Reading a minibinder interface, one variant at a time

The surface this binder covers is mostly helical. One stretch carries several arginines interspersed with small and hydrophobic side chains, and a neighbouring stretch offers isoleucine, phenylalanine and methionine beside acidic residues. It belongs to a Tetracyclin repressor-like C-terminal group 31 domain-containing protein from Mycolicibacterium.

Target sequence: MRYDAEAFTEAFKDAPNSTGTAIARTLAGQILAIREEPQRSRTRARLELTMSARRDTGIASEFQQMADSYRALAERLVVAIQTGNGAPVDRALCDEQTSVLLAYLGGLVFGFANDSPDSMSRDDIARQIRAVILGVAAERGPGHTPSSDSSGVRAK

The starting minibinder, 64 residues long: MVEILAKQAKKEIKNKDSLIDALATIYMIYKEGPENREIAEELLRYFSENYPKFSPERLLKLFE

The predicted pose of the binder on its target:
Amino acid sequence: MRYDAEAFTEAFKDAPNSTGTAIARTLAGQILAIREEPQRSRTRARLELTMSARRDTGIASEFQQMADSYRALAERLVVAIQTGNGAPVDRALCDEQTSVLLAYLGGLVFGFANDSPDSMSRDDIARQIRAVILGVAAERGPGHTPSSDSSGVRAK
Amino acid sequence: MVEILAKQAKKEIKNKDSLIDALATIYMIYKEGPENREIAEELLRYFSENYPKFSPERLLKLFE
Repeated sequence: MRYDAEAFTEAFKDAPNSTGTAIARTLAGQILAIREEPQRSRTRARLELTMSARRDTGIASEFQQMADSYRALAERLVVAIQTGNGAPVDRALCDEQTSVLLAYLGGLVFGFANDSPDSMSRDDIARQIRAVILGVAAERGPGHTPSSDSSGVRAK
Repeated sequence: MVEILAKQAKKEIKNKDSLIDALATIYMIYKEGPENREIAEELLRYFSENYPKFSPERLLKLFE
């Protein structure tokens, strides 16, 4: 499944120093546009081709390279949100947040391209993007940290 | 309109835009109806001239 990378790339295009909130709002606007033609038909075509390409390993490999690029862009949003309060980057947490974000965005893209439009606003989507990223951090308790046998030593 | 989509597909192919974007545009032409399949197949041949590892026959199977 192809994520909406054109929208995501545009969110970073004009504002390289934008806050995570500003990037999420711009991305939300681009995702919301999928409810309208011609973006709806193009998104449906991309989704159909992504599924068909699974029958051909060489073509599937090219589509996967596109997906890898989208993951890198999604990681930039995750990092922007995590570092917006001065916190250092935790790469394991960011990897998890990025994976969850991509699954969420994929669901939104699929729904807006294939289902009847609903009343979800740009602000709703932007808030939900942030909530997904921050919720992963909030639910990551001691059970998601490295083992208690850490080489961090005893800190003594 | 099909003519607009055909011009867009050629532009996407020449400018090395995403392969899926170019193929999606050609697929939209293919889906408009059987009368547009010759145009779509011609565009797949043009695509293959720019990306030789993908033959037109191989790409057409994605649409079927």

All structures and outcomes here come from computational prediction, and none has been confirmed by experiment.

At the start, the binder's second helix lies against target residues R42, A45, R46, L49 and F63, while its fourth helix meets the target from L49 to I59. Each variant is built on the parent sequence, meaning the best design so far, and is compared with it. Substitutions always refer to the binder.

1. What does F63I do in the binder's fourth helix? Predicted affinity decreases. The binder's phenylalanine rests against target L49, whereas isoleucine only grazes it. Both are hydrophobic, so the reach and broad face of the ring are probably what matter.

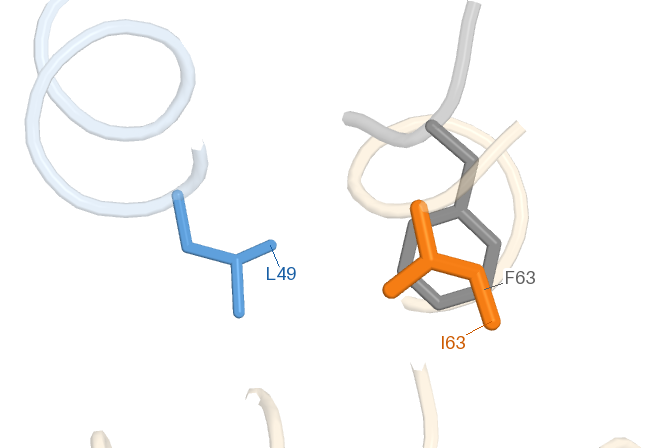
F63I beside target L49, with the old side chain in gray, the new one in orange and target residues in blue. Only one of the repeated predictions is pictured each time, with dashes for its possible hydrogen bonds; the description keeps to bonds found in a majority of the models.

2. How do S18V and L62Q fare together? The variant ranks worse. Binder loop position 18 loses a marginal contact with target M66. In the fourth helix, glutamine keeps the backbone hydrogen bond to target S52 and the contact with I59, but gives up leucine's packing against S52 and A53. Binder F54 also loses target I59. A polar amide may suit this patch poorly, though neither substitution is tested alone.

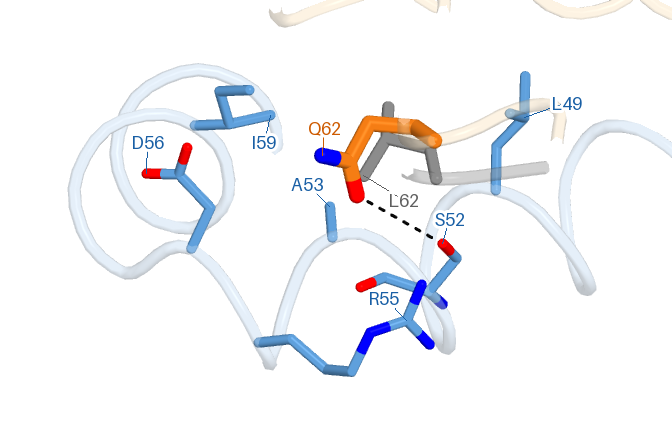
L62Q among target L49, S52, A53, R55, D56 and I59.

3. What happens with A24V, in the second helix? The variant is predicted to bind more tightly and becomes the parent sequence. Alanine touches target A45 and R46, while valine reaches R42, R46 and L49. Nearby, binder D21 gains a salt bridge and a backbone hydrogen bond to target R42, and binder I20 trades target R46 for E62. The two extra methyl groups seem to fill space along the target helix, where arginine stems can also serve as packing surfaces.

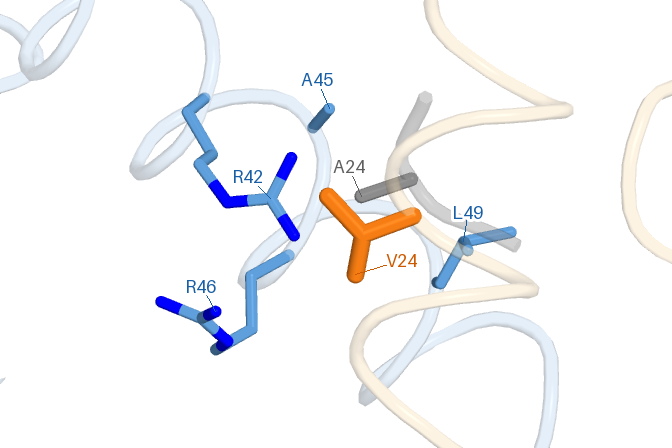
A24V with target R42, A45, R46 and L49.

4. Does pairing D17N with Y27F change anything? The ranking is about the same. Binder loop position 17 has no stable target contact in either form. In the second helix, phenylalanine loses tyrosine's hydrogen bond to target E48 but still lies against A45, E48 and L49, which suggests that the hydroxyl is dispensable.

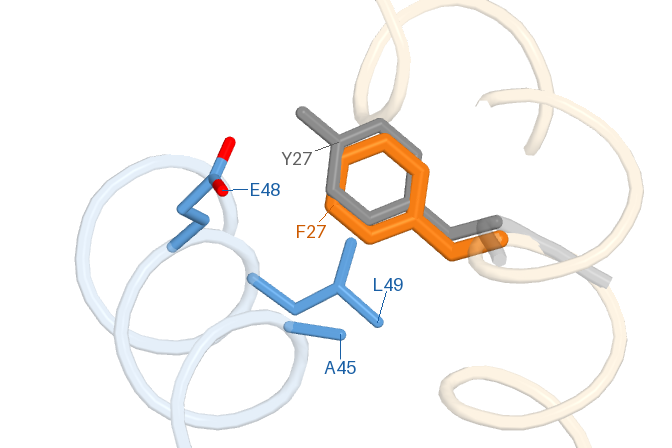
Y27F with target A45, E48 and L49.

5. What about I20S and D21E, neighbours in the second helix? Predicted affinity holds roughly steady. Serine keeps contact with target E62 and F63 but loses M66, and glutamate preserves the salt bridges to target R42 and R46. Binder V24 gains target A45, while binder K53 and F54 lose their contacts with target E62. Keeping the negative charge at position 21 may be why a longer side chain is tolerated there.

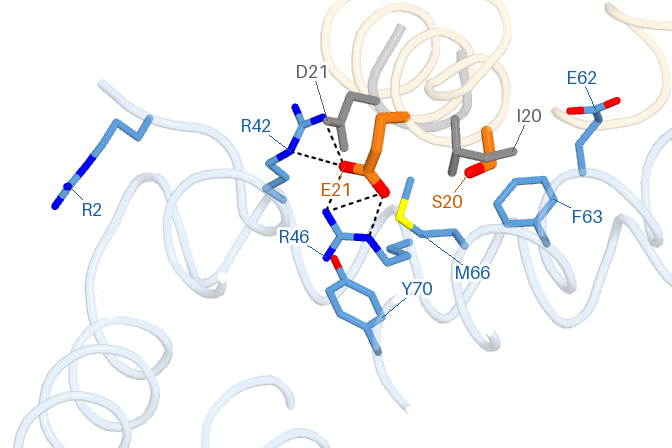
I20S and D21E near target R42, R46, E62, F63 and M66.

6. How does I20G combine with M28E in the same helix? This pair is inferior by the score. Glycine retains only a faint contact with target M66, where isoleucine meets E62, F63 and M66. Glutamate forms a salt bridge with target R42 but loses methionine's contact with S41. Lost packing and glycine's tendency to destabilize helices are plausible causes, but the two substitutions cannot be separated.

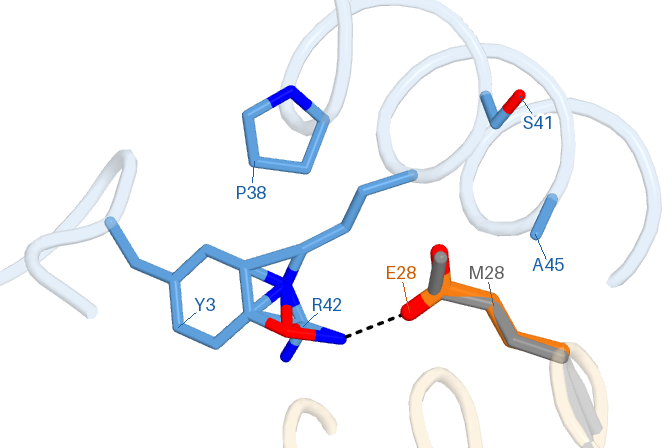
M28E with target Y3, P38, S41, R42 and A45.

7. What follows when E12Q and K53M remove two charges? The variant ranks about level with the parent sequence. Binder position 12, in the first helix, loses its salt bridge to target R42, and loop position 53 loses its bridge to target E62. Such pairs may contribute little when water competes for both partners.

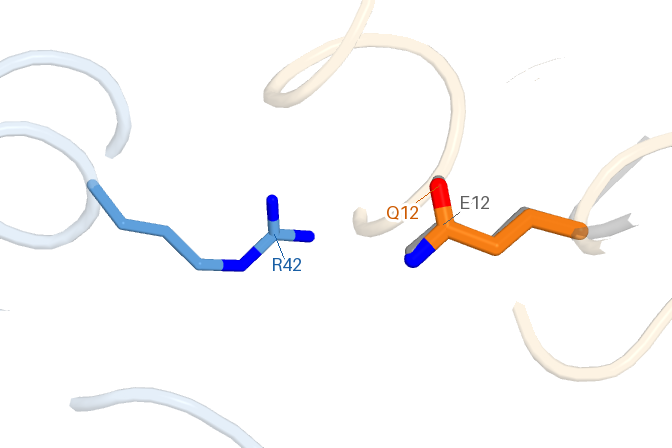
E12Q beside target R42.

8. Where do L62V and E64Q leave the design? Predicted binding is essentially unchanged. Valine keeps packing against target S52 and I59, loses A53, and makes its backbone hydrogen bond to R55 in place of S52. Binder L59 gains target I59, while the binder's last residue gives up a salt bridge to target R55. These effects could each be small, or they could cancel.

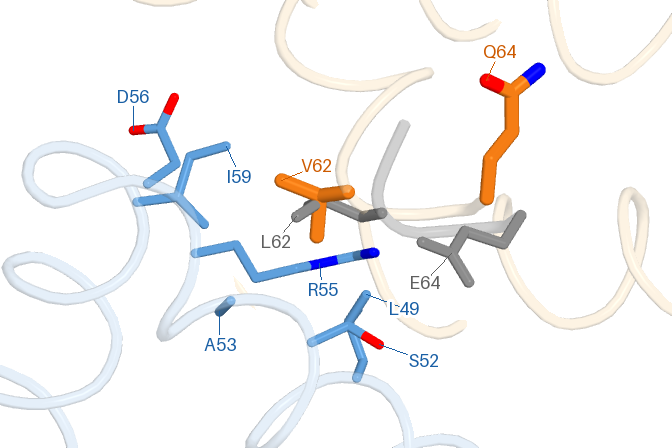
L62V and E64Q near target S52, A53, R55 and I59.

9. Does K53T matter on its own? It makes little difference to the ranking. Threonine has no stable target contact, so the salt bridge to target E62 disappears. Together with variant 7, this suggests that the interface depends little on that lysine.

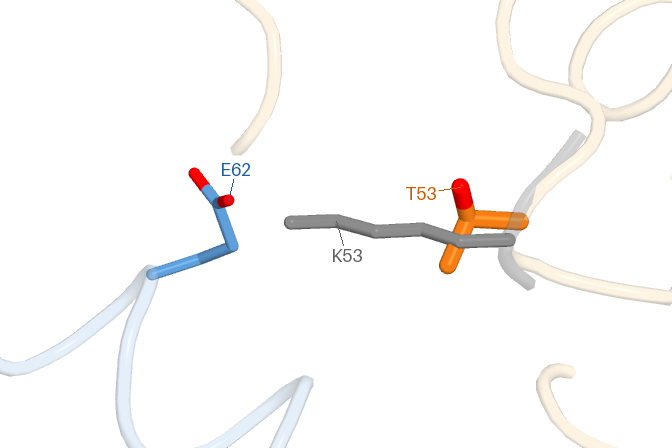
K53T beside target E62.

10. What is the effect of D17N with V24A? The variant is predicted to bind more weakly. Alanine returns to target A45 and R46, giving up R42 and L49, and binder D21 loses its backbone hydrogen bond to target R42. Asparagine only brushes target A5 and M66. Since D17N is tolerated in variant 4 and V24A reverses variant 3, the lost valine is the likely cause.

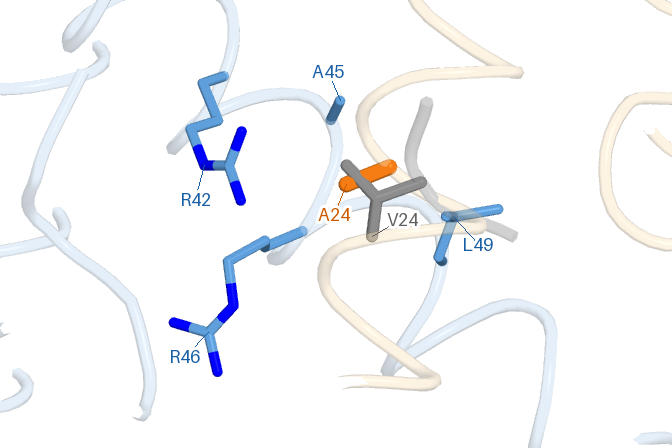
V24A with target R42, A45, R46 and L49.

11. How does the loop substitution S18T compare? It scores much like the parent sequence. Serine has no lasting target contact, and threonine only skims target E6, so the added methyl group apparently has little to pack against.

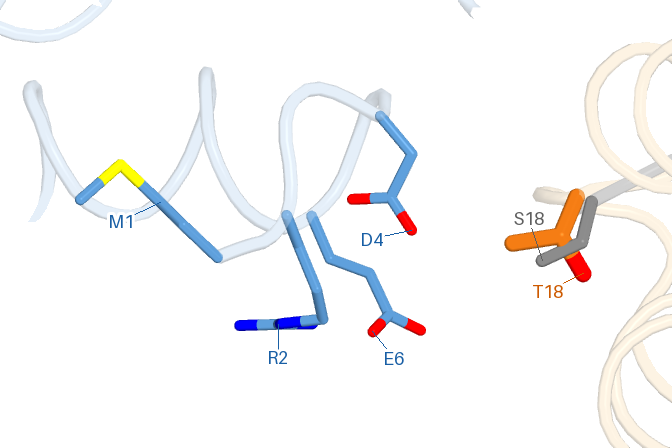
S18T near target M1, R2, D4 and E6.

12. What does R58H do in the fourth helix? Predicted affinity stays about the same. Arginine's salt bridge to target D56 becomes a hydrogen bond from histidine, and both side chains pack against that aspartate. A polar partner seems sufficient here.

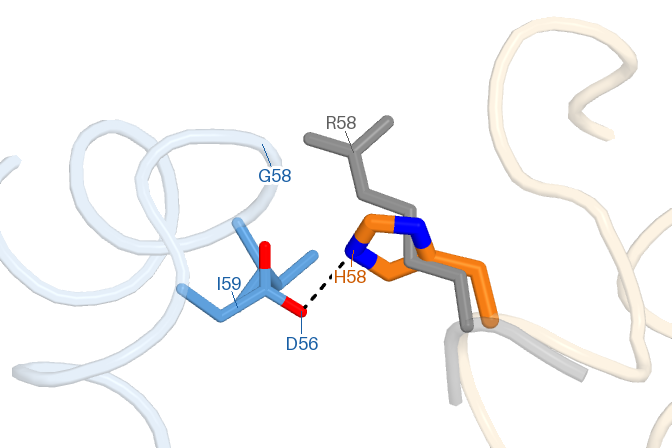
R58H with target D56, G58 and I59.

13. What comes of Y27R, opposite target E48? Predicted affinity decreases. Arginine makes a salt bridge with E48 and still touches target L49, but loses A45. Although binder L62 gains target L49, three other contacts go: binder I20 with target E62, binder M28 with target S41, and the bridge from binder D21 to target R42. Given that phenylalanine is tolerated, an aromatic ring appears more useful here than a complementary charge.

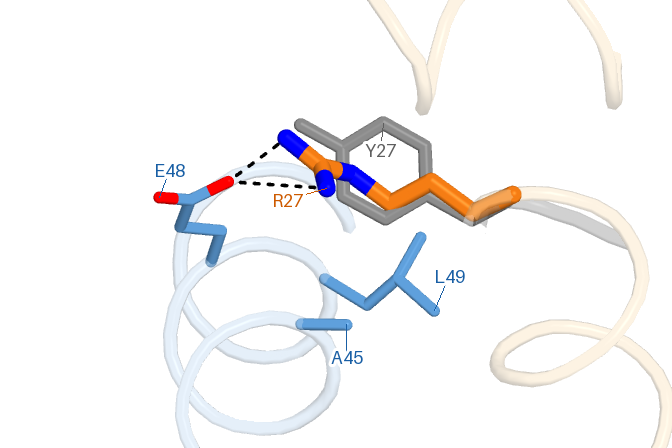
Y27R with target A45, E48 and L49.

14. Do D17Y and E64Q shift the ranking? It hardly moves. Tyrosine, like aspartate, finds no consistent target partner from binder position 17. Glutamine again removes the salt bridge to target R55, which therefore looks optional.

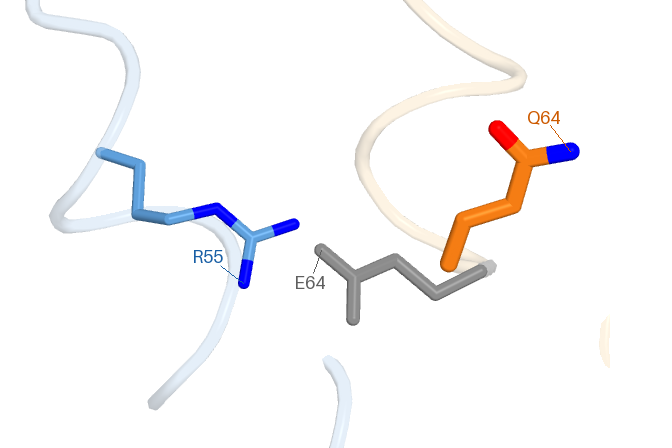
E64Q beside target R55.

15. What happens when E12W puts a large ring in the first helix? The variant is comparable to the parent sequence. Tryptophan replaces the salt bridge to target R42 with packing against Y3 and R42 and a hydrogen bond to E6. The contacts alone do not explain why these additions bring no gain.

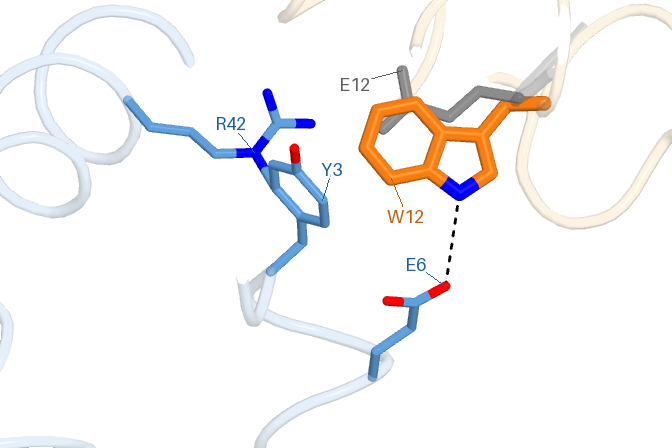
E12W with target Y3, E6 and R42.

16. How do I20A and L62V perform together? The variant is superior by the score and becomes the parent sequence. Alanine keeps target F63 and M66 while releasing E62. Binder L23 and V24 gain contact with target F63, V24 also gains A45, and binder K53 loses its salt bridge. Valine at position 62 packs against target S52, A53 and I59, with a backbone hydrogen bond to R55. Smaller side chains may let the helices settle closer. However, I20A is never tested alone and L62V brings no gain alongside E64Q, so the credit belongs to the pair.

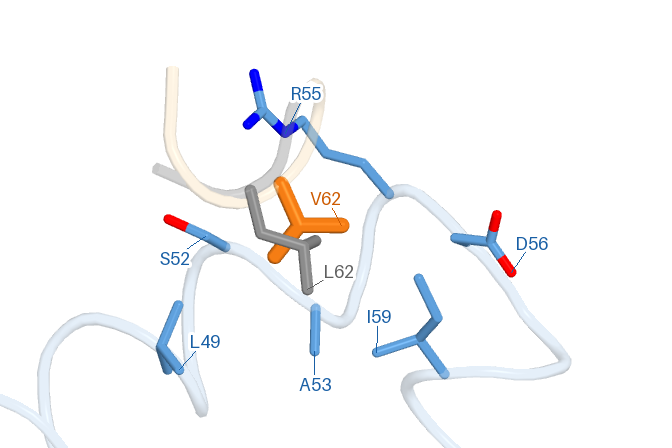
L62V among target L49, S52, A53, R55, D56 and I59.

The best design overall is variant 16, which carries I20A, A24V and L62V. It ranks far better than the starting minibinder, and its interface is predicted with confidence.

Final sequence: MVEILAKQAKKEIKNKDSLADALVTIYMIYKEGPENREIAEELLRYFSENYPKFSPERLLKVFE

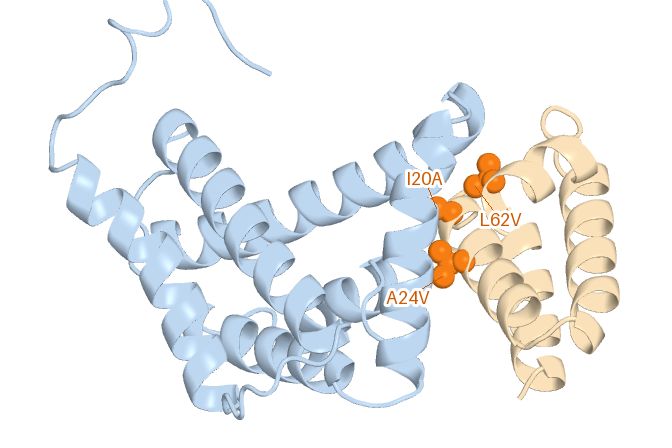
The final complex, with the target in pale blue, the binder in pale orange and the side chains of I20A, A24V and L62V as orange spheres.

So what does this target want from a binder? The predictions favor close hydrophobic packing along the binder's second helix. Valine at position 24, against target R42, A45, R46 and F63, has the clearest support. An aromatic ring at position 27 covers target A45 and L49, and an acidic residue at position 21 pairs with target R42. On the fourth helix, the predictions prefer phenylalanine at position 63 against target L49, and an aliphatic residue at position 62 against target A53 and I59. The best combination tried pairs valine there with alanine at position 20.

The salt bridges from binder positions 12, 53, 58 and 64 appear replaceable. The predictions disfavor alanine at 24, arginine at 27 and isoleucine at 63, as well as the pairs S18V with L62Q and I20G with M28E. On this surface, they favor preserving the central packing over trading it for another charged contact.